Fitting a minibinder to the heme-degrading enzyme HmoA

A lone tryptophan sits among the helices and strands that form the binding site on our target, the heme-degrading monooxygenase HmoA from Thermosporothrix. Its intended partner was a 79-residue minibinder. All structures and outcomes here are a model's predictions, and none has been checked by experiment.

Target sequence: MFIMQASFEVARQFEDRMQAKYRKDREAIKEAEGNIAYECWRREHDTTVEYVFVSKWEQEADFKKWISRDAHKQEHREQIQRRRAGEDDGFSVKKVLHSFELFV

Starting binder: MSELERELEELRERNAAFREFVLLLWAFGFVGGKGSVVVVENDNTYEYTAAQIRELEERLEEMEEAEEELEEEIRRERQ

Backbone model:
Amino acid sequence: MFIMQASFEVARQFEDRMQAKYRKDREAIKEAEGNIAYECWRREHDTTVEYVFVSKWEQEADFKKWISRDAHKQEHREQIQRRRAGEDDGFSVKKVLHSFELFV
Amino acid sequence: MSELERELEELRERNAAFREFVLLLWAFGFVGGKGSVVVVENDNTYEYTAAQIRELEERLEEMEEAEEELEEEIRRERQ
């Protein structure tokens, strides 16, 4: 079992984006081959909020297929285009990616 | 016709590992403005600044543009 943990620390004004992304991906991931589980953890800090997206996969290759899907590539391209067009609204995040194996 | 398709496949193969790496940095989205991405892998920790990520994205875009050029050429030859 391969586990990907993606943590994001964001200013409170940007929480809705984190929640919307989780809800969208929660629906999309139901169609993903090899996905075992997907969940979102939330913790408040003084001025920020921490969101952790945890996905569990039968194999690392299933996760690699997930990040290579057309919808993900398209979202990435759209973000790049918006940034270059000056439509960036100052959203800033520290993102940390950790991978794990299930210990049994 | 099959020559162009072979060239496209070879180009995609050369680009595959780099594309996968950039998509990993963008896993679950949100690579923005002044932020950074930290990747922890085994005993190693790698941090990529927003500027470094932009450079990686520009390089990926160039690779994708080259692939798109071949795809268009293939479509034109099939008409």

In the starting model, the binder's first helix lay against the target's His72, and the following loop offered Phe28 and Phe30 to hydrophobic patches. A binder strand paired with the target's strand around Lys95, while the second helix faced the target's Arg83 and Arg84. Each variant mutated the best binder so far, called the baseline, and was compared with it.

Variant 1. L23W, V31S and E58W replaced a leucine packed against the target's Ser68, His72 and Lys73, a valine grazing Gln79 and a glutamate grazing Arg84. The binder bearing them was predicted to underperform the baseline. Trp58 rested on Arg84, but Trp23 shifted toward Ile67 and lost both the packing and the backbone hydrogen bond with His72. The larger ring may have fitted poorly there.

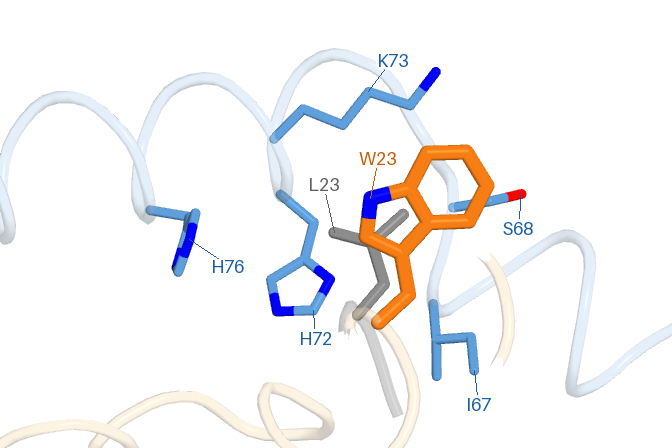
L23W beside the target's Ile67, Ser68, His72 and Lys73, with the old side chain gray, the new one orange and target residues blue. In every panel, a dashed line is a polar contact in that particular model; the description keeps to bonds found in a majority of the models.

Variant 2. L23R and W26N changed that leucine and a tryptophan lying along the target's His72, Glu75, His76 and Gln79. With both made, recognition of the target was expected to deteriorate sharply. No reliable binding pose emerged. An arginine so near the target's Lys73 could have been repelled, although Asn26 may have shared the blame.

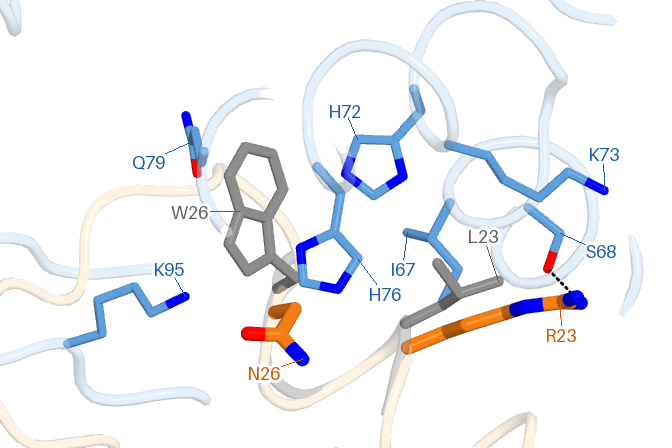
L23R and W26N near the target's His72, Lys73, His76 and Gln79.

Variant 3. L23W returned with F30V and E61G. The binder's Phe30 had nestled among the target's Phe8, Arg17, Met18, Lys21 and Phe91, and Glu61 had formed a salt bridge with Arg84. Predicted binding fell steeply, and the model could not place the binder with confidence. Valine probably underfilled the pocket, while glycine removed a charge and tends to loosen helices.

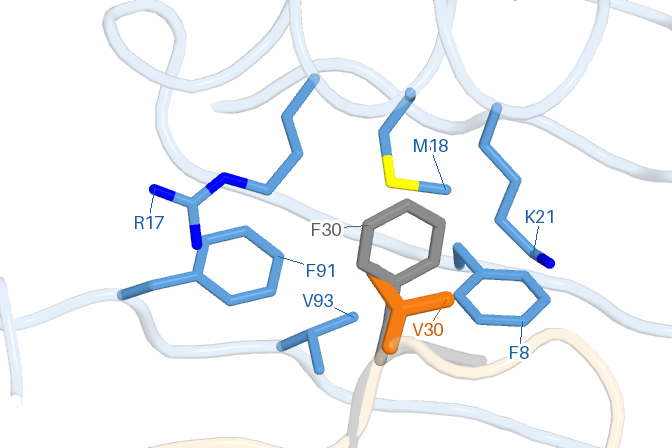
F30V among the target's Phe8, Arg17, Met18, Lys21 and Phe91.

Variant 4. Y48F changed a tyrosine with no lasting target contact, and E64Y a glutamate that only brushed the target's Arg77. The modelled interface was plausibly more stable, and this became the baseline. Tyr64 packed on Arg77, a natural pairing of an aromatic face with a flat cation, while Phe48 stayed out of contact. The binder's Glu58 also gained salt bridges to Arg83 and Arg84, as Glu61 lost its own. Tyr64 seemed the likelier contributor, but was not tested alone.

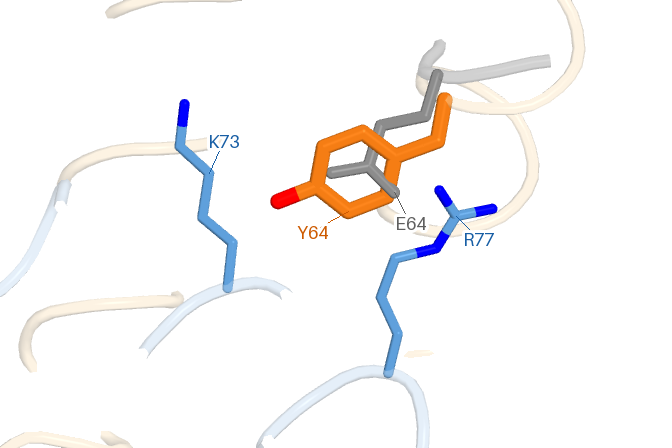
E64Y beside the target's Lys73 and Arg77.

Variant 5. G29Q altered a loop glycine whose backbone hydrogen-bonded to the target's Lys95, and V38H a strand valine that, in this baseline, just touched the same lysine. The binder bearing them was predicted to fall far short of the baseline, with no trustworthy pose. The loop may need glycine's freedom to turn, or histidine may have disturbed the strand.

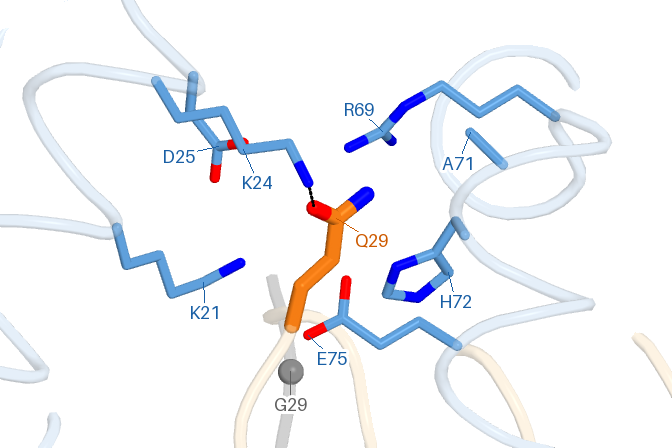
G29Q with the target's Lys21, Asp25, His72 and Glu75.

Variant 6. A27S and S36E replaced an alanine with a backbone hydrogen bond to the target's Lys95 and a serine in faint contact with Val93. With these made, recognition was expected to continue about unaltered, so the baseline stood. Ser27 kept its bond, and Glu36 paired backbone to backbone with Lys95. Such bonds need no particular side chain, which may explain the tolerance.

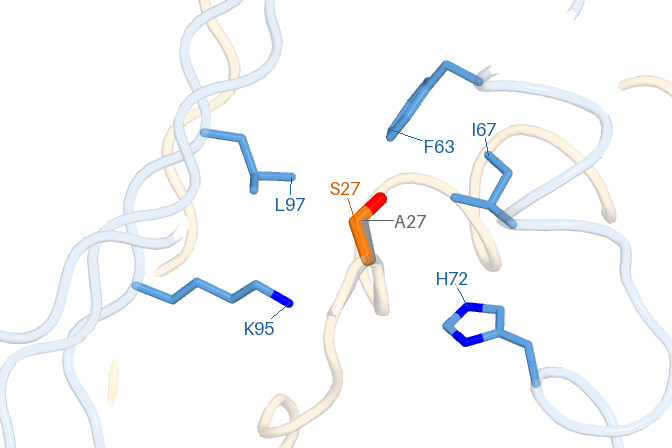
A27S near the target's Phe63, Ile67, Lys95 and Leu97.

Variant 7. F28Y, E57R and E68A came together. The binder's Phe28 had packed on the target's Phe8, Tyr38, Phe53 and Trp66; Glu57 had engaged His76, Ile80 and Arg83; and Glu68 had paired with Arg77. Predicted binding was reduced. The pose shifted, Tyr28 settled against Ala6, Phe8 and Leu97, and neither Arg57 nor Ala68 held a steady contact. Removing acids from opposite an arginine-rich helix, and adding a positive charge, was a likely cost.

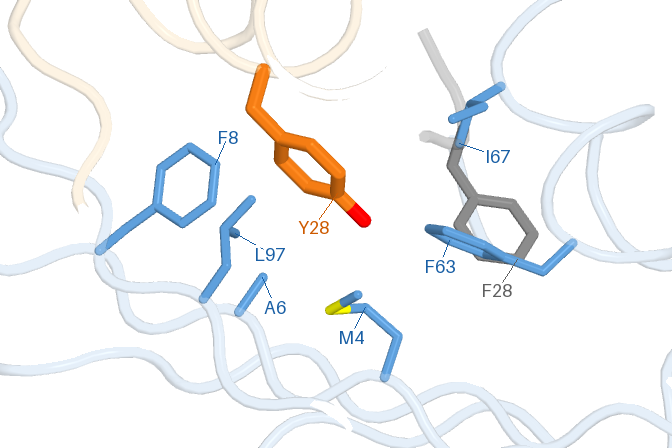
F28Y with the target's Ala6, Phe8 and Leu97, the old binder laid onto the new pose.

Variant 8. V22L, E57L and Y64F changed a valine skimming the target's His76, the glutamate bridging to Arg83 and the tyrosine on Arg77. The modelled interface was plausibly far less stable, and no dependable pose was found. Leucine could reproduce neither Glu57's salt bridge nor its hydrogen bond to His76, which offered one possible explanation.

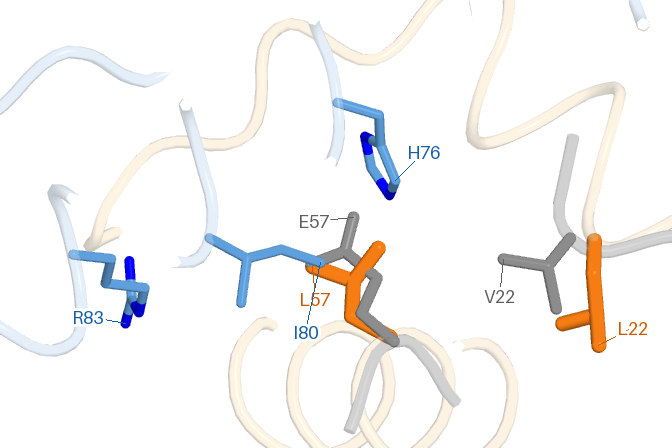
E57L and V22L near the target's His76, Ile80 and Arg83.

Variant 9. W26D replaced the tryptophan spanning the target's His72 to Gln79, and E68D shortened an acid paired with Arg77. The binder bearing them was predicted to outperform the baseline and took its place. Asp26 kept the backbone bond to His72, added a side-chain hydrogen bond to it and packed on His76, while Asp68 preserved the salt bridge. The binder's Leu23 also reached His76. A small carboxylate may suit these histidines better than a bulky ring, though the two mutations were not separated.

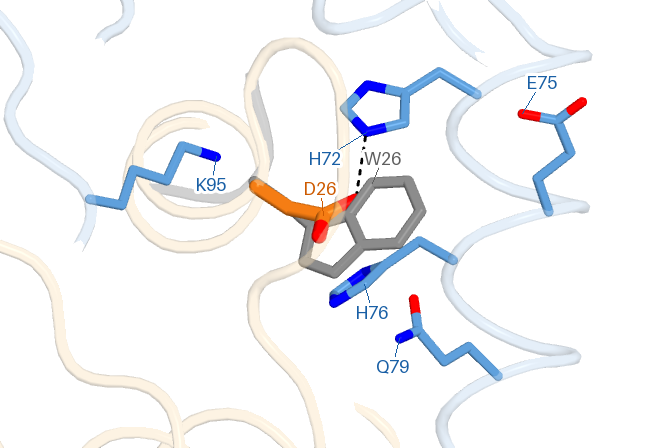
W26D beside the target's His72, Glu75, His76 and Gln79.

Variant 10. L23N and V31P altered the leucine now resting on the target's His72, Lys73 and His76, and a loop valine barely reaching Gln79 and Lys95. With both made, recognition was expected to worsen greatly. The model settled on no convincing pose. Asparagine offered less nonpolar surface, and proline may have constrained the loop.

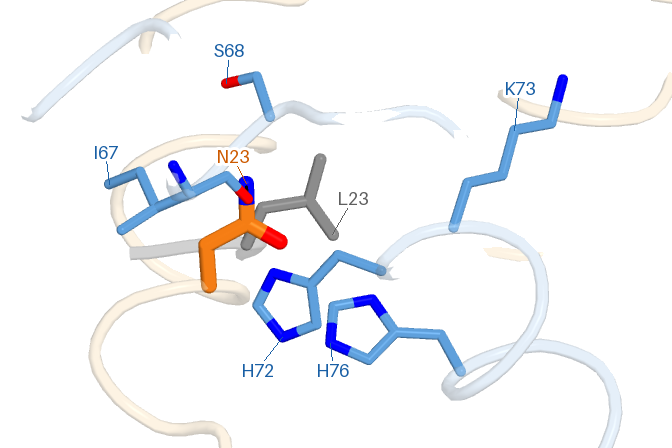
L23N near the target's Ser68, His72, Lys73 and His76.

Variant 11. L23N changed the same leucine, this time with A27L at the alanine bonded to the target's Lys95. Predicted binding dropped heavily. Asn23 hydrogen-bonded to Ser68 and the backbone of Ile67 but left Lys73 and His76, and Leu27 made no stable contact. The new polar bonds apparently could not repay the lost packing and the lost link to Lys95.

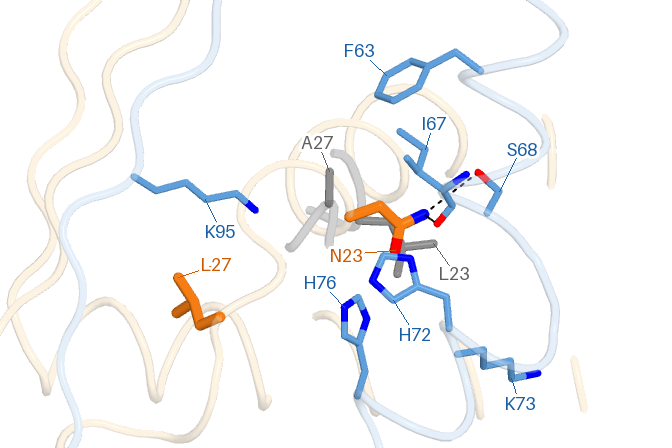
L23N and A27L with the target's Ile67, Ser68, His72 and Lys95.

Variant 12. G29S, E41Q and E57Q changed the glycine bonded to the target's Lys95, a glutamate without steady contact and the glutamate paired with Arg83. The modelled interface was plausibly less stable. Ser29's backbone bonded to Gln79 instead, and Gln41 remained unengaged. Gln57 hydrogen-bonded to His76 and Arg83 but could form no salt bridge, so the lost charge or the rearranged loop may have been responsible.

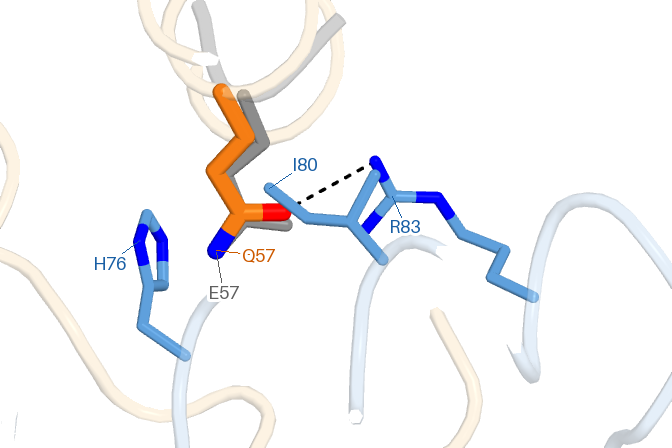
E57Q against the target's His76, Ile80 and Arg83.

Variant 13. E41Q, at that unengaged glutamate, was joined by E20D and G35A, at residues grazing the target's Ile67 and Ser68, and Val93, respectively. The binder bearing them was predicted to beat the baseline, and all three were carried forward. Asp20 and Ala35 kept the same light contacts, Gln41 brushed Glu60 and Ser99, and the binder's Val39 replaced Val37 against Leu97. These small changes did not clearly explain the gain.

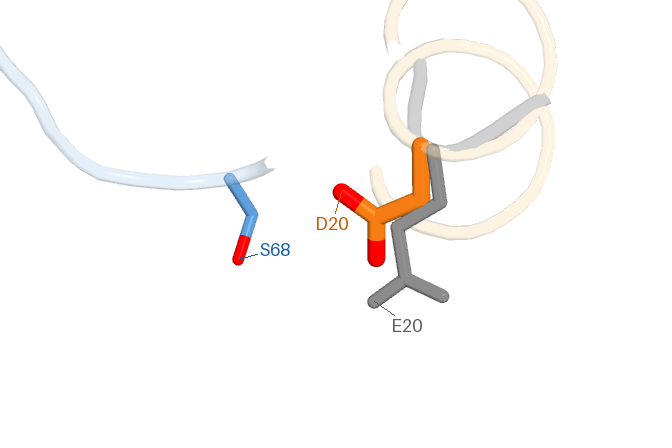
E20D beside the target's Ser68.

Variant 14. S36F replaced a serine now paired through its backbone with the target's Val93 and Lys95, and Q41E restored the acid where glutamine brushed Glu60 and Ser99. With these made, recognition was expected to deteriorate severely. Phe36 lost the pairing and only grazed Lys95, Glu41 fell out of contact, and the binder's Val39 left Leu97. Since earlier baselines had carried Glu41, a bulky ring disrupting the strand was the stronger suspect.

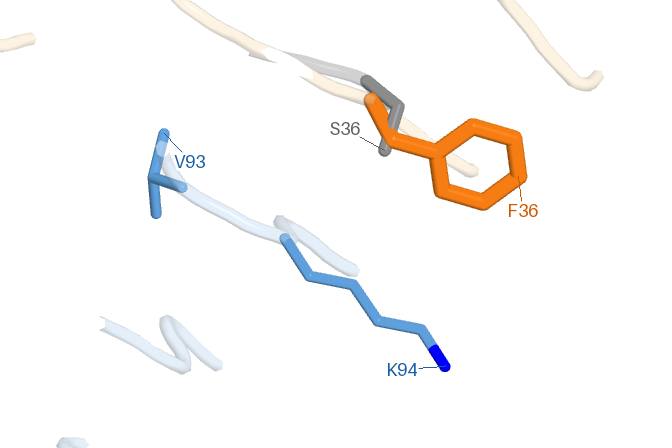
S36F near the target's Val93 and Lys94.

Variant 15. A27T, F28Y and R54Q changed the alanine bonded to the target's Lys95, the phenylalanine amid Ile29, Tyr38, Phe53, Ser55 and Trp66, and an arginine lying on Arg83. Predicted binding was essentially unchanged, and the baseline was kept. Thr27 retained its bond and packed on Phe63 and Leu97, Tyr28 hydrogen-bonded to Ser55 and the backbone of Met4, and Gln54 still touched Arg83. The pocket thus seemed able to accept tyrosine, pointing to the charge changes as the trouble in variant 7.

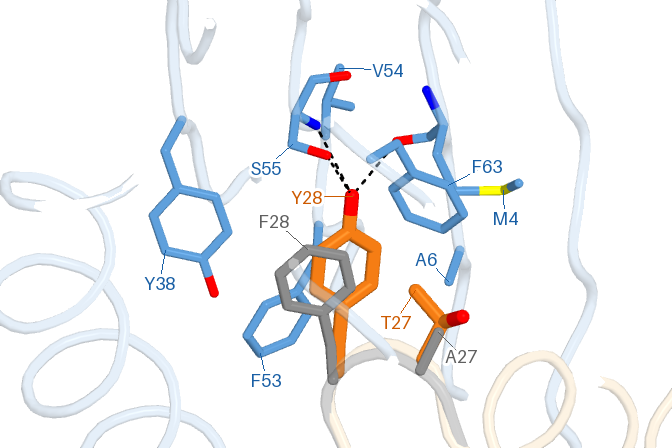
F28Y and A27T among the target's Met4, Tyr38, Phe53, Ser55 and Phe63.

Variant 16. F30I changed the ring held among the target's Phe8, Arg17, Met18, Lys21 and Phe91, and E61W a glutamate now bridging to Arg77 and touching Arg84. The modelled interface was plausibly less stable. Ile30 no longer reached Phe8, and Trp61 packed on Ile80, Gln81 and Arg84 without a salt bridge. The binder's Glu65 also lost its pairing with Arg84. A less well filled pocket and fewer charge pairs could both have mattered.

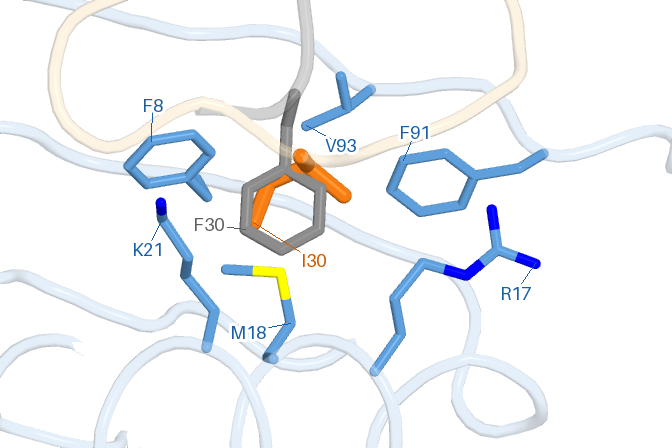
F30I among the target's Phe8, Arg17, Met18, Lys21 and Phe91.

Variant 17. L23Y and L60V replaced the leucine on the target's His72, Lys73 and His76, and another that barely met His76. The binder bearing them was predicted to trail the baseline badly, with no credible pose. Tyrosine may have fitted poorly, as tryptophan seemed to, while valine is a weaker helix former than leucine.

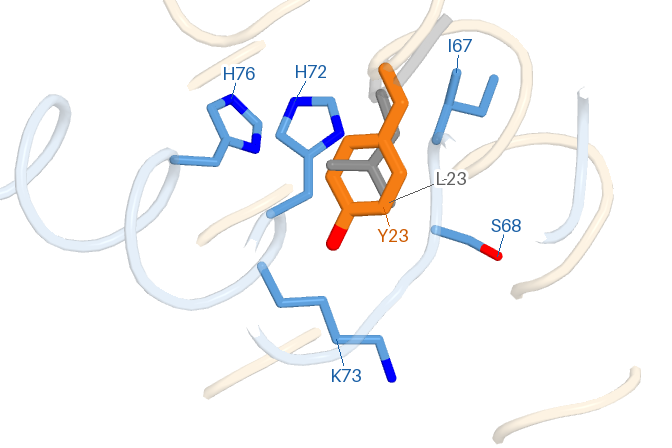
L23Y beside the target's His72, Lys73 and His76.

Variant 18. R19G, D20P and S36H altered an arginine packed against the target's like-charged Lys73, an aspartate skimming Ile67 and Ser68, and the serine paired with Val93 and Lys95. With all three made, recognition was expected to suffer greatly. The binder could not be placed reliably. Adjacent glycine and proline probably disrupted its first helix, and histidine may have crowded the strand.

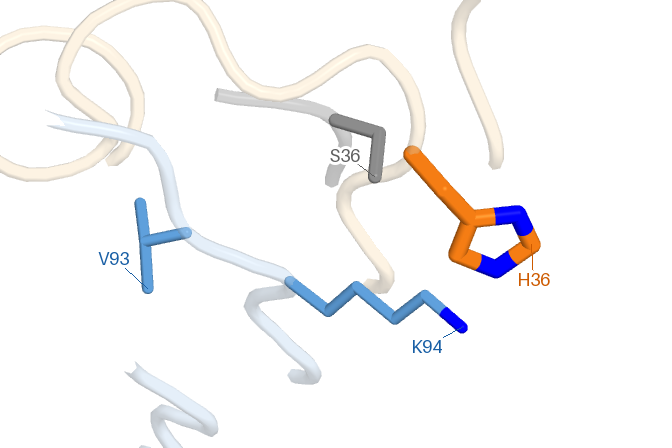
S36H near the target's Val93 and Lys94, the variant laid onto the earlier design's pose.

The best design was variant 13, carrying E20D, W26D, G35A, E41Q, Y48F, E64Y and E68D. It was predicted to bind far better than the starting binder, with a confidently modelled interface.

Final binder: MSELERELEELRERNAAFRDFVLLLDAFGFVGGKASVVVVQNDNTYEFTAAQIRELEERLEEMYEAEDELEEEIRRERQ

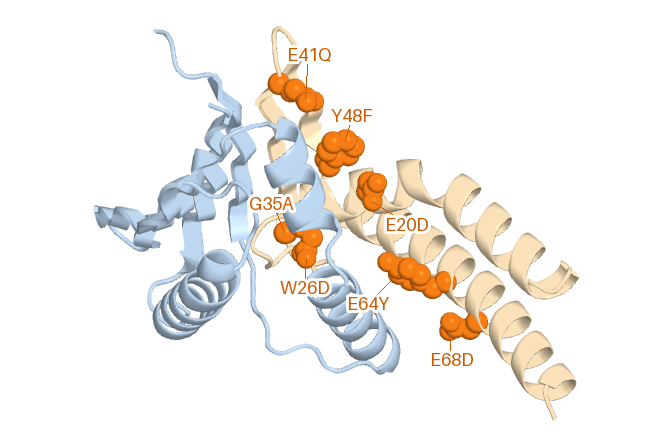
The final complex, with the target pale blue, the binder pale orange and side chains that differ from the start as orange spheres.

What does HmoA want from a binder? Mutations always came in groups, so each preference is an inference. The predictions favor aromatic anchors in the binder's loop: phenylalanine or tyrosine at 28, near the target's Tyr38 and Phe53, and phenylalanine at 30, between Phe8 and Phe91. Against the target's His72 and His76, they favor leucine at 23 and aspartate at 26. They also favor an intact binder strand from 36 to 40, paired with the target's Val93 to Leu97. Opposite the target's Arg77, Arg83 and Arg84, the favored binder helix carries acids at 57, 58, 61, 65 and 68, with tyrosine at 64.

The same predictions advise against aromatic or polar replacements for the binder's Leu23, smaller branched residues at 30, rings at 36 and losing the charge at 57 or 61. They favor keeping Gly29, a small residue at 27, and helices free of added glycine or proline.